The target was the bacterial hydrogenase maturation factor HypA.

Target sequence: MHELSIATLVLDAVNAEANLRPAMRVSRIGVRLGDLAGVDADALTFCFEALIKNTALASAALEIERRPQRNRCSRCNREFVVVNYESACPACGESSTQFVSGDELELAFVEMEEP

Starting binder sequence: GEEELLITLEEAEEGFAELLKRLEKLIKKAKGKKKKFLKLYYHILKIFHKVYKRLIKKVKNGEFNEEVQKSFEKNTDVLDELAELVDEEDDDDD

Here is the predicted structure of the unmutated complex.
Amino acid sequence: MHELSIATLVLDAVNAEANLRPAMRVSRIGVRLGDLAGVDADALTFCFEALIKNTALASAALEIERRPQRNRCSRCNREFVVVNYESACPACGESSTQFVSGDELELAFVEMEEP
Amino acid sequence: GEEELLITLEEAEEGFAELLKRLEKLIKKAKGKKKKFLKLYYHILKIFHKVYKRLIKKVKNGEFNEEVQKSFEKNTDVLDELAELVDEEDDDDD
Repeated sequence: MHELSIATLVLDAVNAEANLRPAMRVSRIGVRLGDLAGVDADALTFCFEALIKNTALASAALEIERRPQRNRCSRCNREFVVVNYESACPACGESSTQFVSGDELELAFVEMEEP
Repeated sequence: GEEELLITLEEAEEGFAELLKRLEKLIKKAKGKKKKFLKLYYHILKIFHKVYKRLIKKVKNGEFNEEVQKSFEKNTDVLDELAELVDEEDDDDD
């Protein structure tokens, strides 16, 4: 559902960038996607690949840079990766940990090359 | 012609700039998943805004073609779509 909408918007942005250099071809598209972004990476990839089929972007590769949730312990101040939705500090067991990152949903780059 | 294309491009550039300002305000108020989606829309709009600024410069320098004009027409549809998405997120707070 919204993965198709997001893929469409990303594609439109990529096409806008490509039109600045019409003699070049888009080779790679980078999307930074956090585990907490609320977007399924496989679904996004599937939607994107379907949309570029039979277009000038058909040879472009979508690269999704997955980013795990990272939290910081309020007790021992350690930063850690949250695994299996377990947000408690793995070093000291403190359940009060604070979100640092992992909700990214960004168009990171559009790479172009001469055809 | 070229003069009509330039006017249309300048109107679109102003539309993107206005929507970017509106998004900045909404992002400041937003939390969670809503903030993430608004930031994605903001990044996409910044790309379009930079593209239109560069297109305007090319047209003013006498560099234009019909393929650029076709892409511009599609991109104004994107502006409308993004504006609707922003309105939906705003309304959902009610």

All structures and changes in binding described here were computed, not measured.

The first candidate was Lys74→Gly + Leu85→Phe, both in the binder's third helix. Neither original residue had known contacts, because the starting design could not be placed reliably on HypA. The pair was predicted to weaken binding. The placement stayed uncertain, so no interaction could account for the loss.

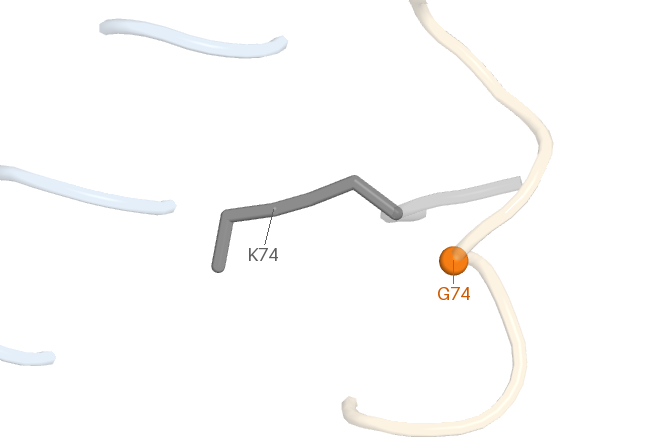
Lys74→Gly, with the old binder laid onto the new pose and no target residue near enough to draw; close-ups show old side chains in gray, new ones in orange and target residues in blue. The close-ups each come from a single predicted structure, whose polar contacts are dashed; the text follows the consensus of the predictions, so the two can differ.

Lys33→Arg + Val51→Ala altered the second helix of the starting design, again at positions with no established partners. This candidate was a poorer predicted binder. It kept one positive charge and trimmed one hydrophobic side chain, and still had no well-defined binding mode.

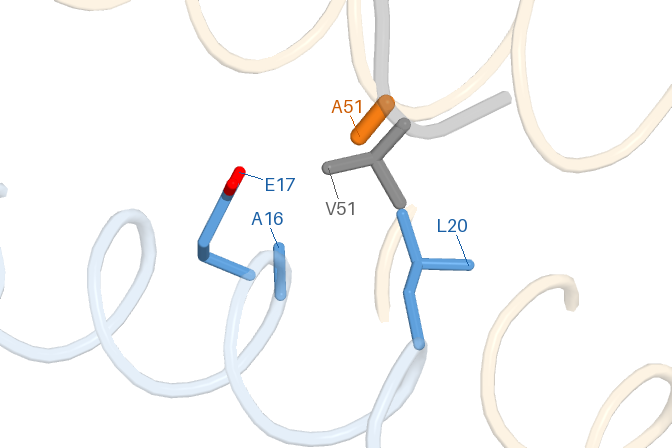
Val51→Ala, with the target's Ala16, Glu17 and Leu20.

Lys74→Phe, on its own, replaced the unplaced lysine with an aromatic ring. The result was a predicted loss. The ring did not settle the binder onto the target, and the starting design remained the parent sequence.

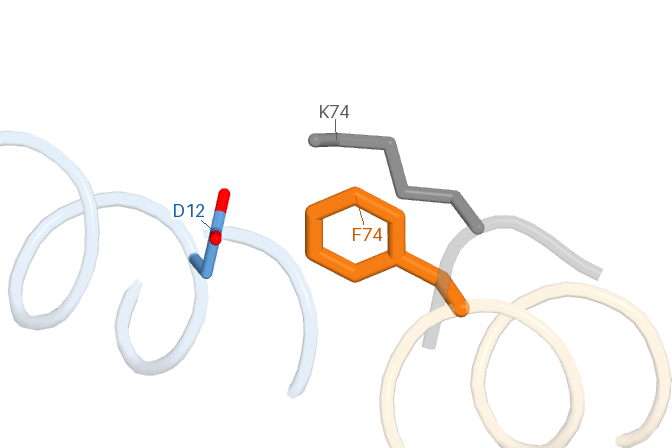
Lys74→Phe, with the target's Asp12.

Leu40→Tyr + Asn75→Met + Val78→His spanned the second and third helices, where contacts were still undefined. Predicted binding was essentially unchanged. The three larger side chains produced no dependable complex and were not kept.

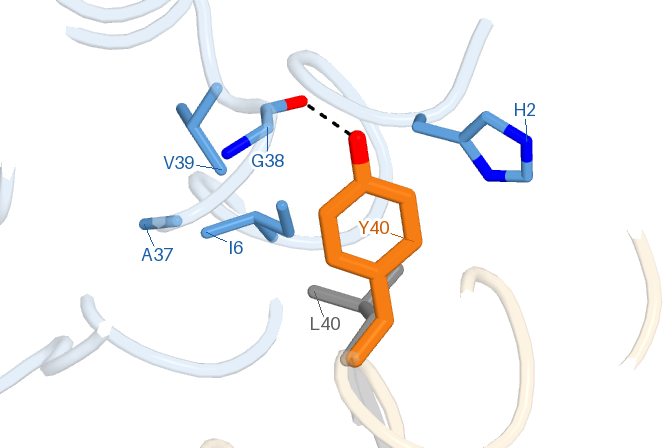
Leu40→Tyr, with the old binder laid onto the new pose, beside the target's His2, Ile6, Ala37, Gly38 and Val39.

Lys36→Ile exchanged a flexible, charged residue of the second helix, also without known partners, for a branched hydrocarbon. It was predicted to strengthen binding greatly and became the parent sequence. The binder now took a definite position, with Ile36 resting against the target's Ala37 and Asp103, both in loops, and Leu105 in a strand. Isoleucine can cover the nonpolar parts of this patch without burying a charge, which probably anchored this end of the helix.

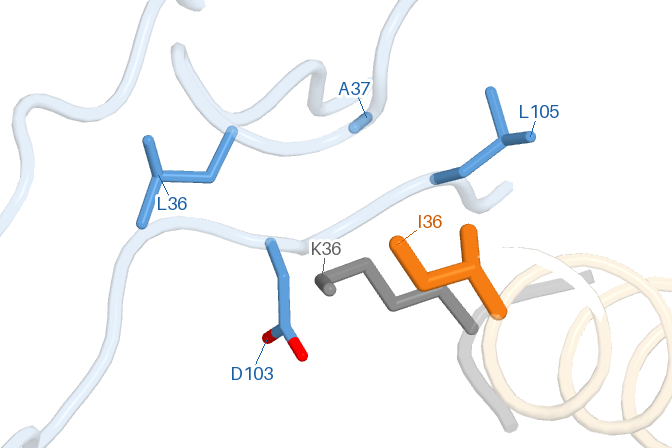
Lys36→Ile, with the target's Leu36, Ala37, Asp103 and Leu105.

Ile36→Leu + Arg54→Asn + Lys74→Arg involved that isoleucine and two charged residues. Arg54 had formed a salt bridge with the target's Glu17 and leaned on Leu20, close to the like charge of Arg21, while Lys74 had only grazed the target's Asn15 and Asn19. The candidate was expected to be a much weaker binder. The defined binding mode disappeared. A different side-chain shape at position 36 was a plausible cause, but the three effects could not be separated.

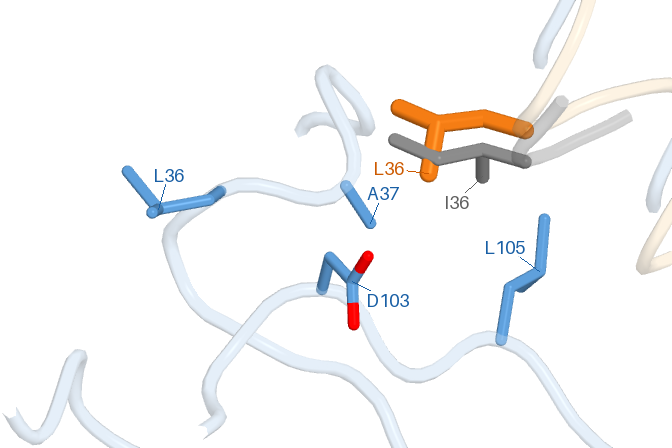
Ile36→Leu, with the target's Leu36, Ala37, Asp103 and Leu105.

Leu82→Asn put an amide in the third helix, where leucine had brushed the target's Leu9. It was computed to be unfavorable. Asparagine made the same faint contact, the binder's Phe37 gained a contact with Leu9, and its Arg54 was no longer close to the target's Arg21. These shifts did not explain the loss, although asparagine's poor fit to helices may have contributed.

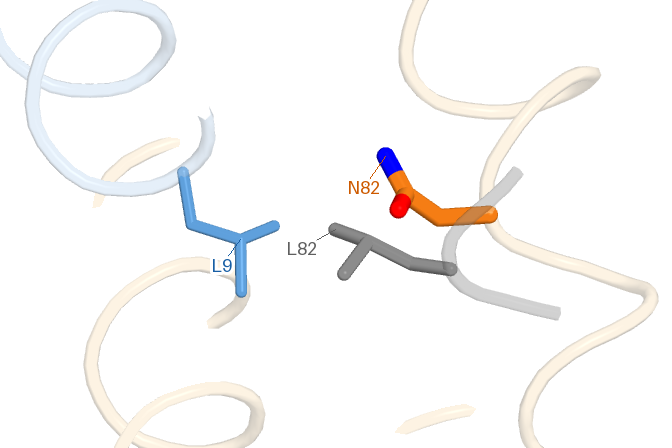
Leu82→Asn, with the target's Leu9.

Arg54→Trp replaced the arginine that paired with the target's Glu17 and lay against Leu20, near Arg21. A large predicted loss followed. Tryptophan still touched Leu20, and the binder's Leu82 sat more closely on the target's Leu9, but the salt bridge was gone. The bulky, rigid ring may have suited this charged edge of the interface less well than a flexible polar chain.

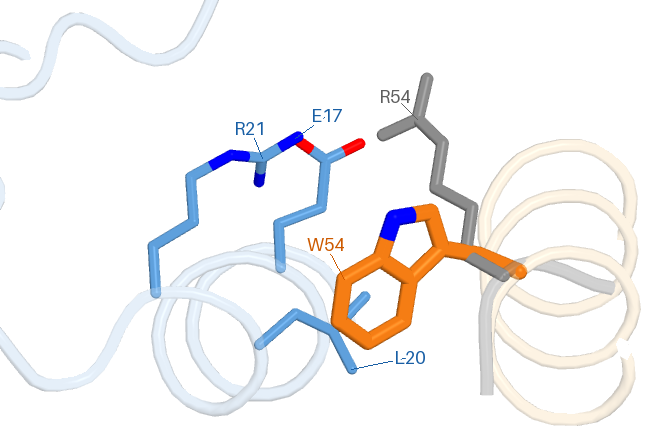
Arg54→Trp, with the target's Glu17, Leu20 and Arg21.

Ile36→Asn + Tyr41→Met + Phe48→Lys all fell in the second helix. Besides the Ile36 contacts, Tyr41 had covered the target's Leu9, and Phe48 had lain across its Asp12, Ala13 and Ala16. The combination was predicted to weaken binding severely, and the binder no longer docked reliably. Losing two rings and the isoleucine together probably removed too much nonpolar surface, though the share of each was unknown.

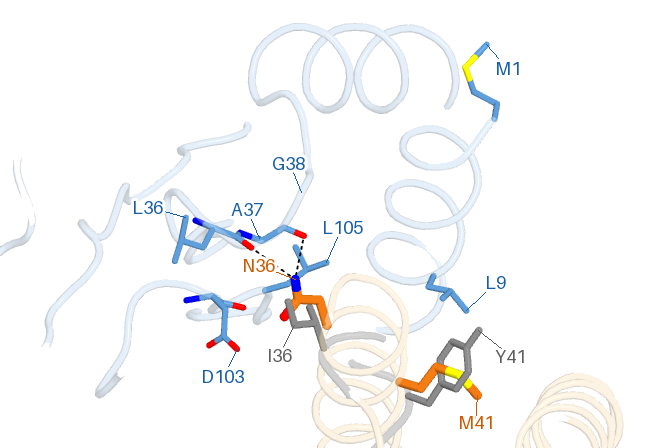
Ile36→Asn and Tyr41→Met, with the target's Met1, Leu9, Leu36, Ala37, Gly38, Asp103 and Leu105.

Lys74→Phe + Glu81→Lys changed the third helix, where Lys74 had skimmed the target's Asn15 and Asn19 and Glu81 had sat near the similarly negative Asp12. This was a far better predicted binder and became the parent sequence, joining both changes to Ile36. Phe74 lay against the target's Asp12, Asn15 and Ala16, and Lys81 formed a salt bridge with Asp12. The ring added coverage of the target helix and the charge reversal turned repulsion into attraction, so either could have driven the gain. Phe74 had been unfavorable in the starting design, which suggested that it needed Ile36, Lys81 or both to be useful.

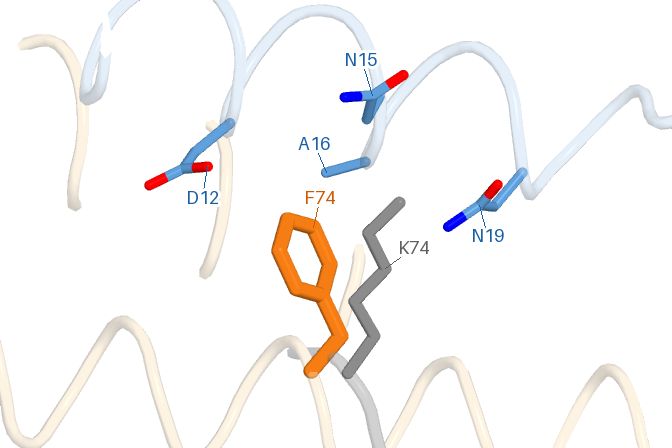
Lys74→Phe, with the target's Asp12, Asn15, Ala16 and Asn19.

Leu55→Met substituted a second-helix leucine that nestled against the target's Leu20. Despite the similar chemistry, it was computed to be strongly unfavorable. Methionine made only a glancing contact with Leu20. Its slender, flexible chain probably filled the space less well than the forked end of leucine.

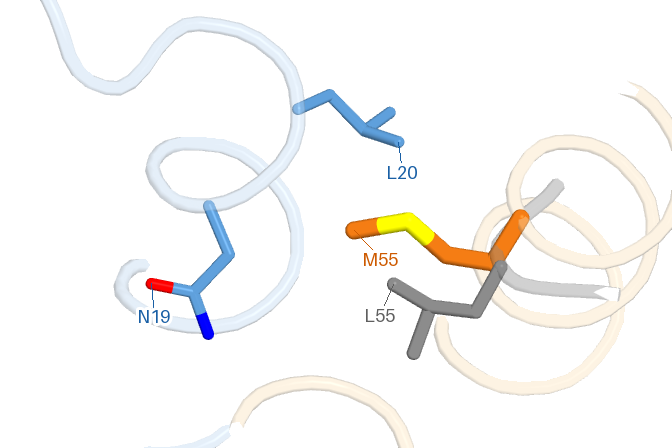
Leu55→Met, with the target's Asn19 and Leu20.

Ile36→Leu + Leu85→Ile swapped isomers at two sites. Ile36 had contacted the target's Ala37, Asp103 and Leu105, and Leu85 had rested on its Leu9. The candidate was a much poorer predicted binder, with no dependable placement on HypA. Since size and hydrophobicity were preserved, side-chain shape was the likely issue. Both candidates with leucine at position 36 had lost the binding mode, although both carried other changes too.

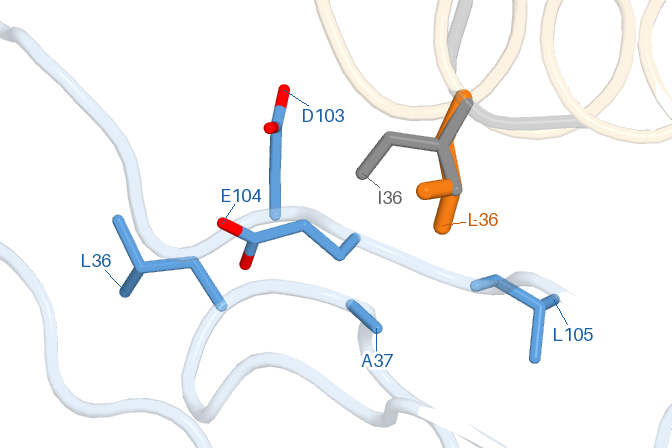
Ile36→Leu, with the target's Leu36, Ala37, Asp103, Glu104 and Leu105.

In Phe37→Gln + Ile44→Ala + Phe74→Glu, all three original residues had target partners: His2, Ile6 and Leu105 for Phe37, Leu9 and Ala13 for Ile44, and Asp12, Asn15 and Ala16 for Phe74. The predicted loss was large, and the position of the binder became uncertain. The changes stripped hydrophobic bulk along the interface and put an acid at a site beside the target's Asp12, any of which could have been responsible.

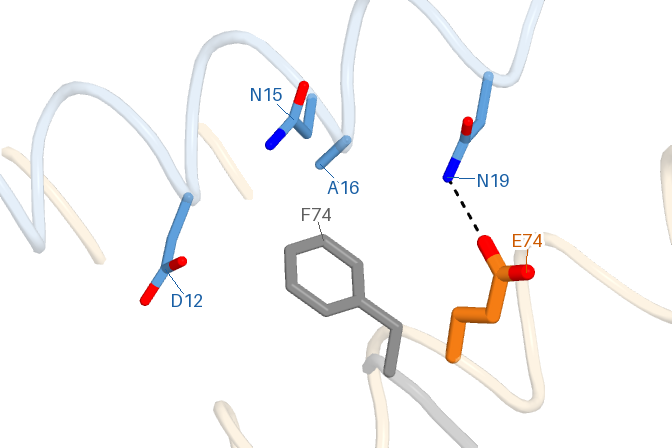
Phe74→Glu, with the target's Asp12, Asn15, Ala16 and Asn19.

His43→Asn concerned a second-helix histidine that touched the target's strand residues Glu106 and Leu107 and hydrogen-bonded to the Leu107 backbone. It was computed to be about neutral and was not adopted here. Asparagine retained the hydrogen bond and the Glu106 contact but no longer packed against Leu107. The smaller amide apparently did the polar job as well as the ring.

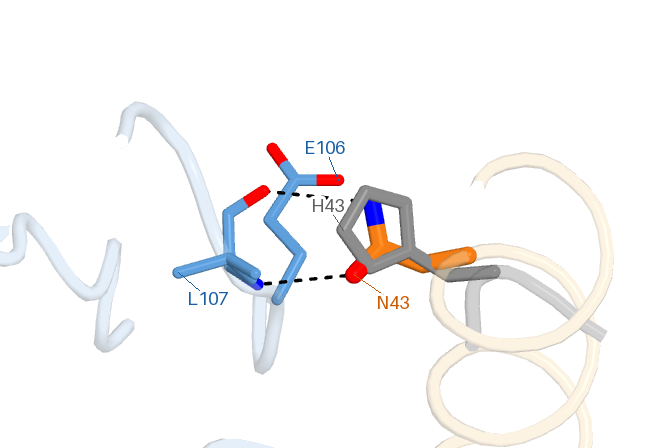
His43→Asn, with the target's Glu106 and Leu107.

Glu67→Asp shortened a third-helix residue that just reached Pro22 in a target loop. Predicted binding hardly moved, and the parent sequence stood. Aspartate had no lasting contact with the target, suggesting that the original touch had contributed little.

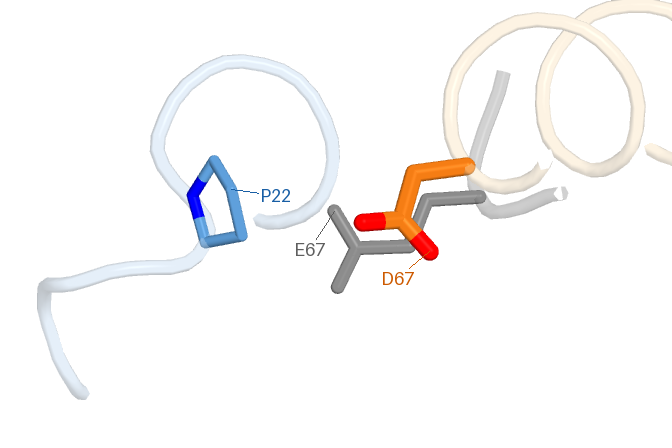
Glu67→Asp, with the target's Pro22.

His43→Asn + Arg54→Glu + Val78→Met combined the histidine substitution with two others. In the current parent, Arg54 rested on the target's Leu20 but no longer bridged to Glu17, and Val78 touched the target's Asp12. The candidate was expected to be a stronger binder, and all three changes entered the parent sequence. Asn43 kept the backbone hydrogen bond, Glu54 stayed on Leu20, and Met78 stayed on Asp12. Because Asn43 alone had been neutral, the gain probably involved position 54, position 78 or both. Glutamate might sit more comfortably near the target's Arg21, and methionine might fill more space, but the contacts did not settle the matter.

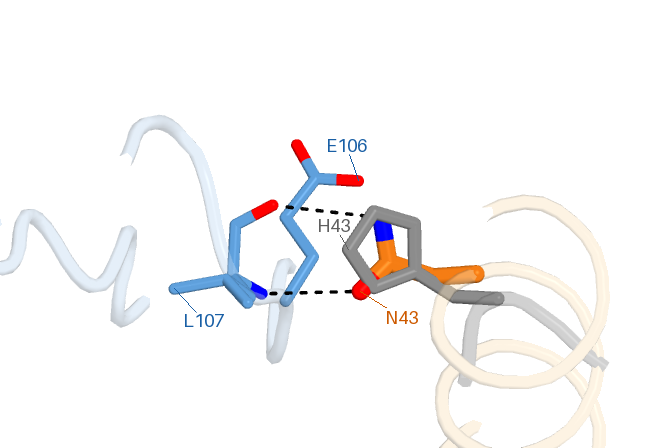
His43→Asn, with the target's Glu106 and Leu107.

Thr8→Ala + Phe37→Tyr + Leu40→Phe involved the first and second helices. Thr8 had no persistent partner, Phe37 lay on the target's His2 and Ile6, and Leu40 on its Ile6 and Leu105. There was no clear predicted gain or loss, and the changes were dropped. Ala8 stayed clear of the target and Tyr37 lost steady contact, whereas Phe40 reached the target's Leu9 and Val10 as well as Ile6 and Leu105. The wider coverage at position 40 may have offset the loss at 37.

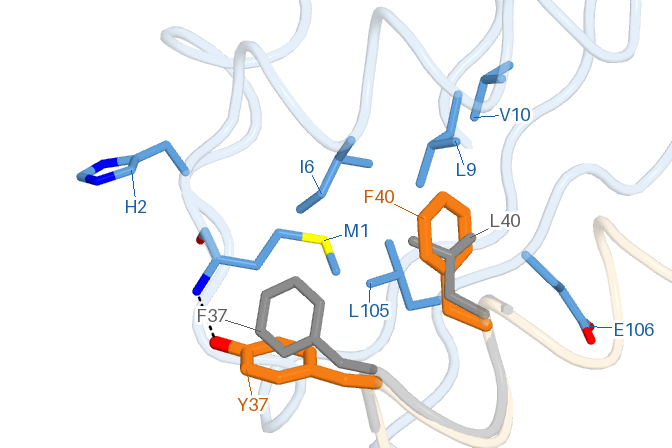
Leu40→Phe and Phe37→Tyr, with the target's Met1, His2, Ile6, Leu9, Val10, Leu105 and Glu106.

The best design overall carried Lys36→Ile + His43→Asn + Arg54→Glu + Lys74→Phe + Val78→Met + Glu81→Lys. It had a well-defined modelled interface and was a far better predicted binder than the starting design.

Final binder sequence: GEEELLITLEEAEEGFAELLKRLEKLIKKAKGKKKIFLKLYYNILKIFHKVYKELIKKVKNGEFNEEVQKSFEFNTDMLDKLAELVDEEDDDDD

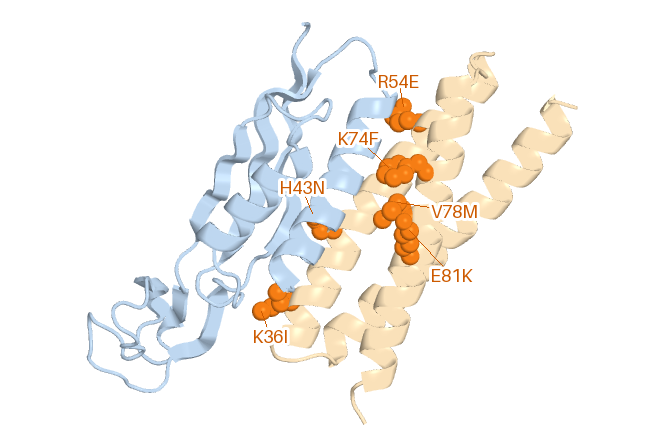
The whole final complex, with the target in pale blue, the binder in pale orange and the side chains that differ from the start as orange spheres.

The predictions favored a binder that laid a hydrophobic stripe of its second helix along HypA's helix from His2 to Leu20. At one end, Ile36 on the target's Ala37, Asp103 and Leu105 gave the clearest single gain. Phe37, Leu40, Tyr41, Ile44, Ile47, Phe48 and Val51 continued the stripe over the target's Ile6, Leu9, Val10, Ala13 and Ala16, though none was tested alone. At the other end, the target's Leu20 was better served by leucine than by methionine at binder position 55.

Around that stripe, the favored design had a hydrogen-bonding side chain at position 43 for the target's Leu107 backbone, Lys50 paired with the target's Glu17, and a flexible charged residue at 54. From the third helix, Phe74 and Met78 covered the area around the target's Asp12. Lysine at 81 avoided placing an acid beside that aspartate, although its salt bridge was not a steady feature of the final complex. The predictions argued against tryptophan at 54, asparagine at 82, and combinations that made the stripe smaller or more polar. They also discouraged treating similar hydrophobic residues as interchangeable, particularly at position 55 and probably at 36.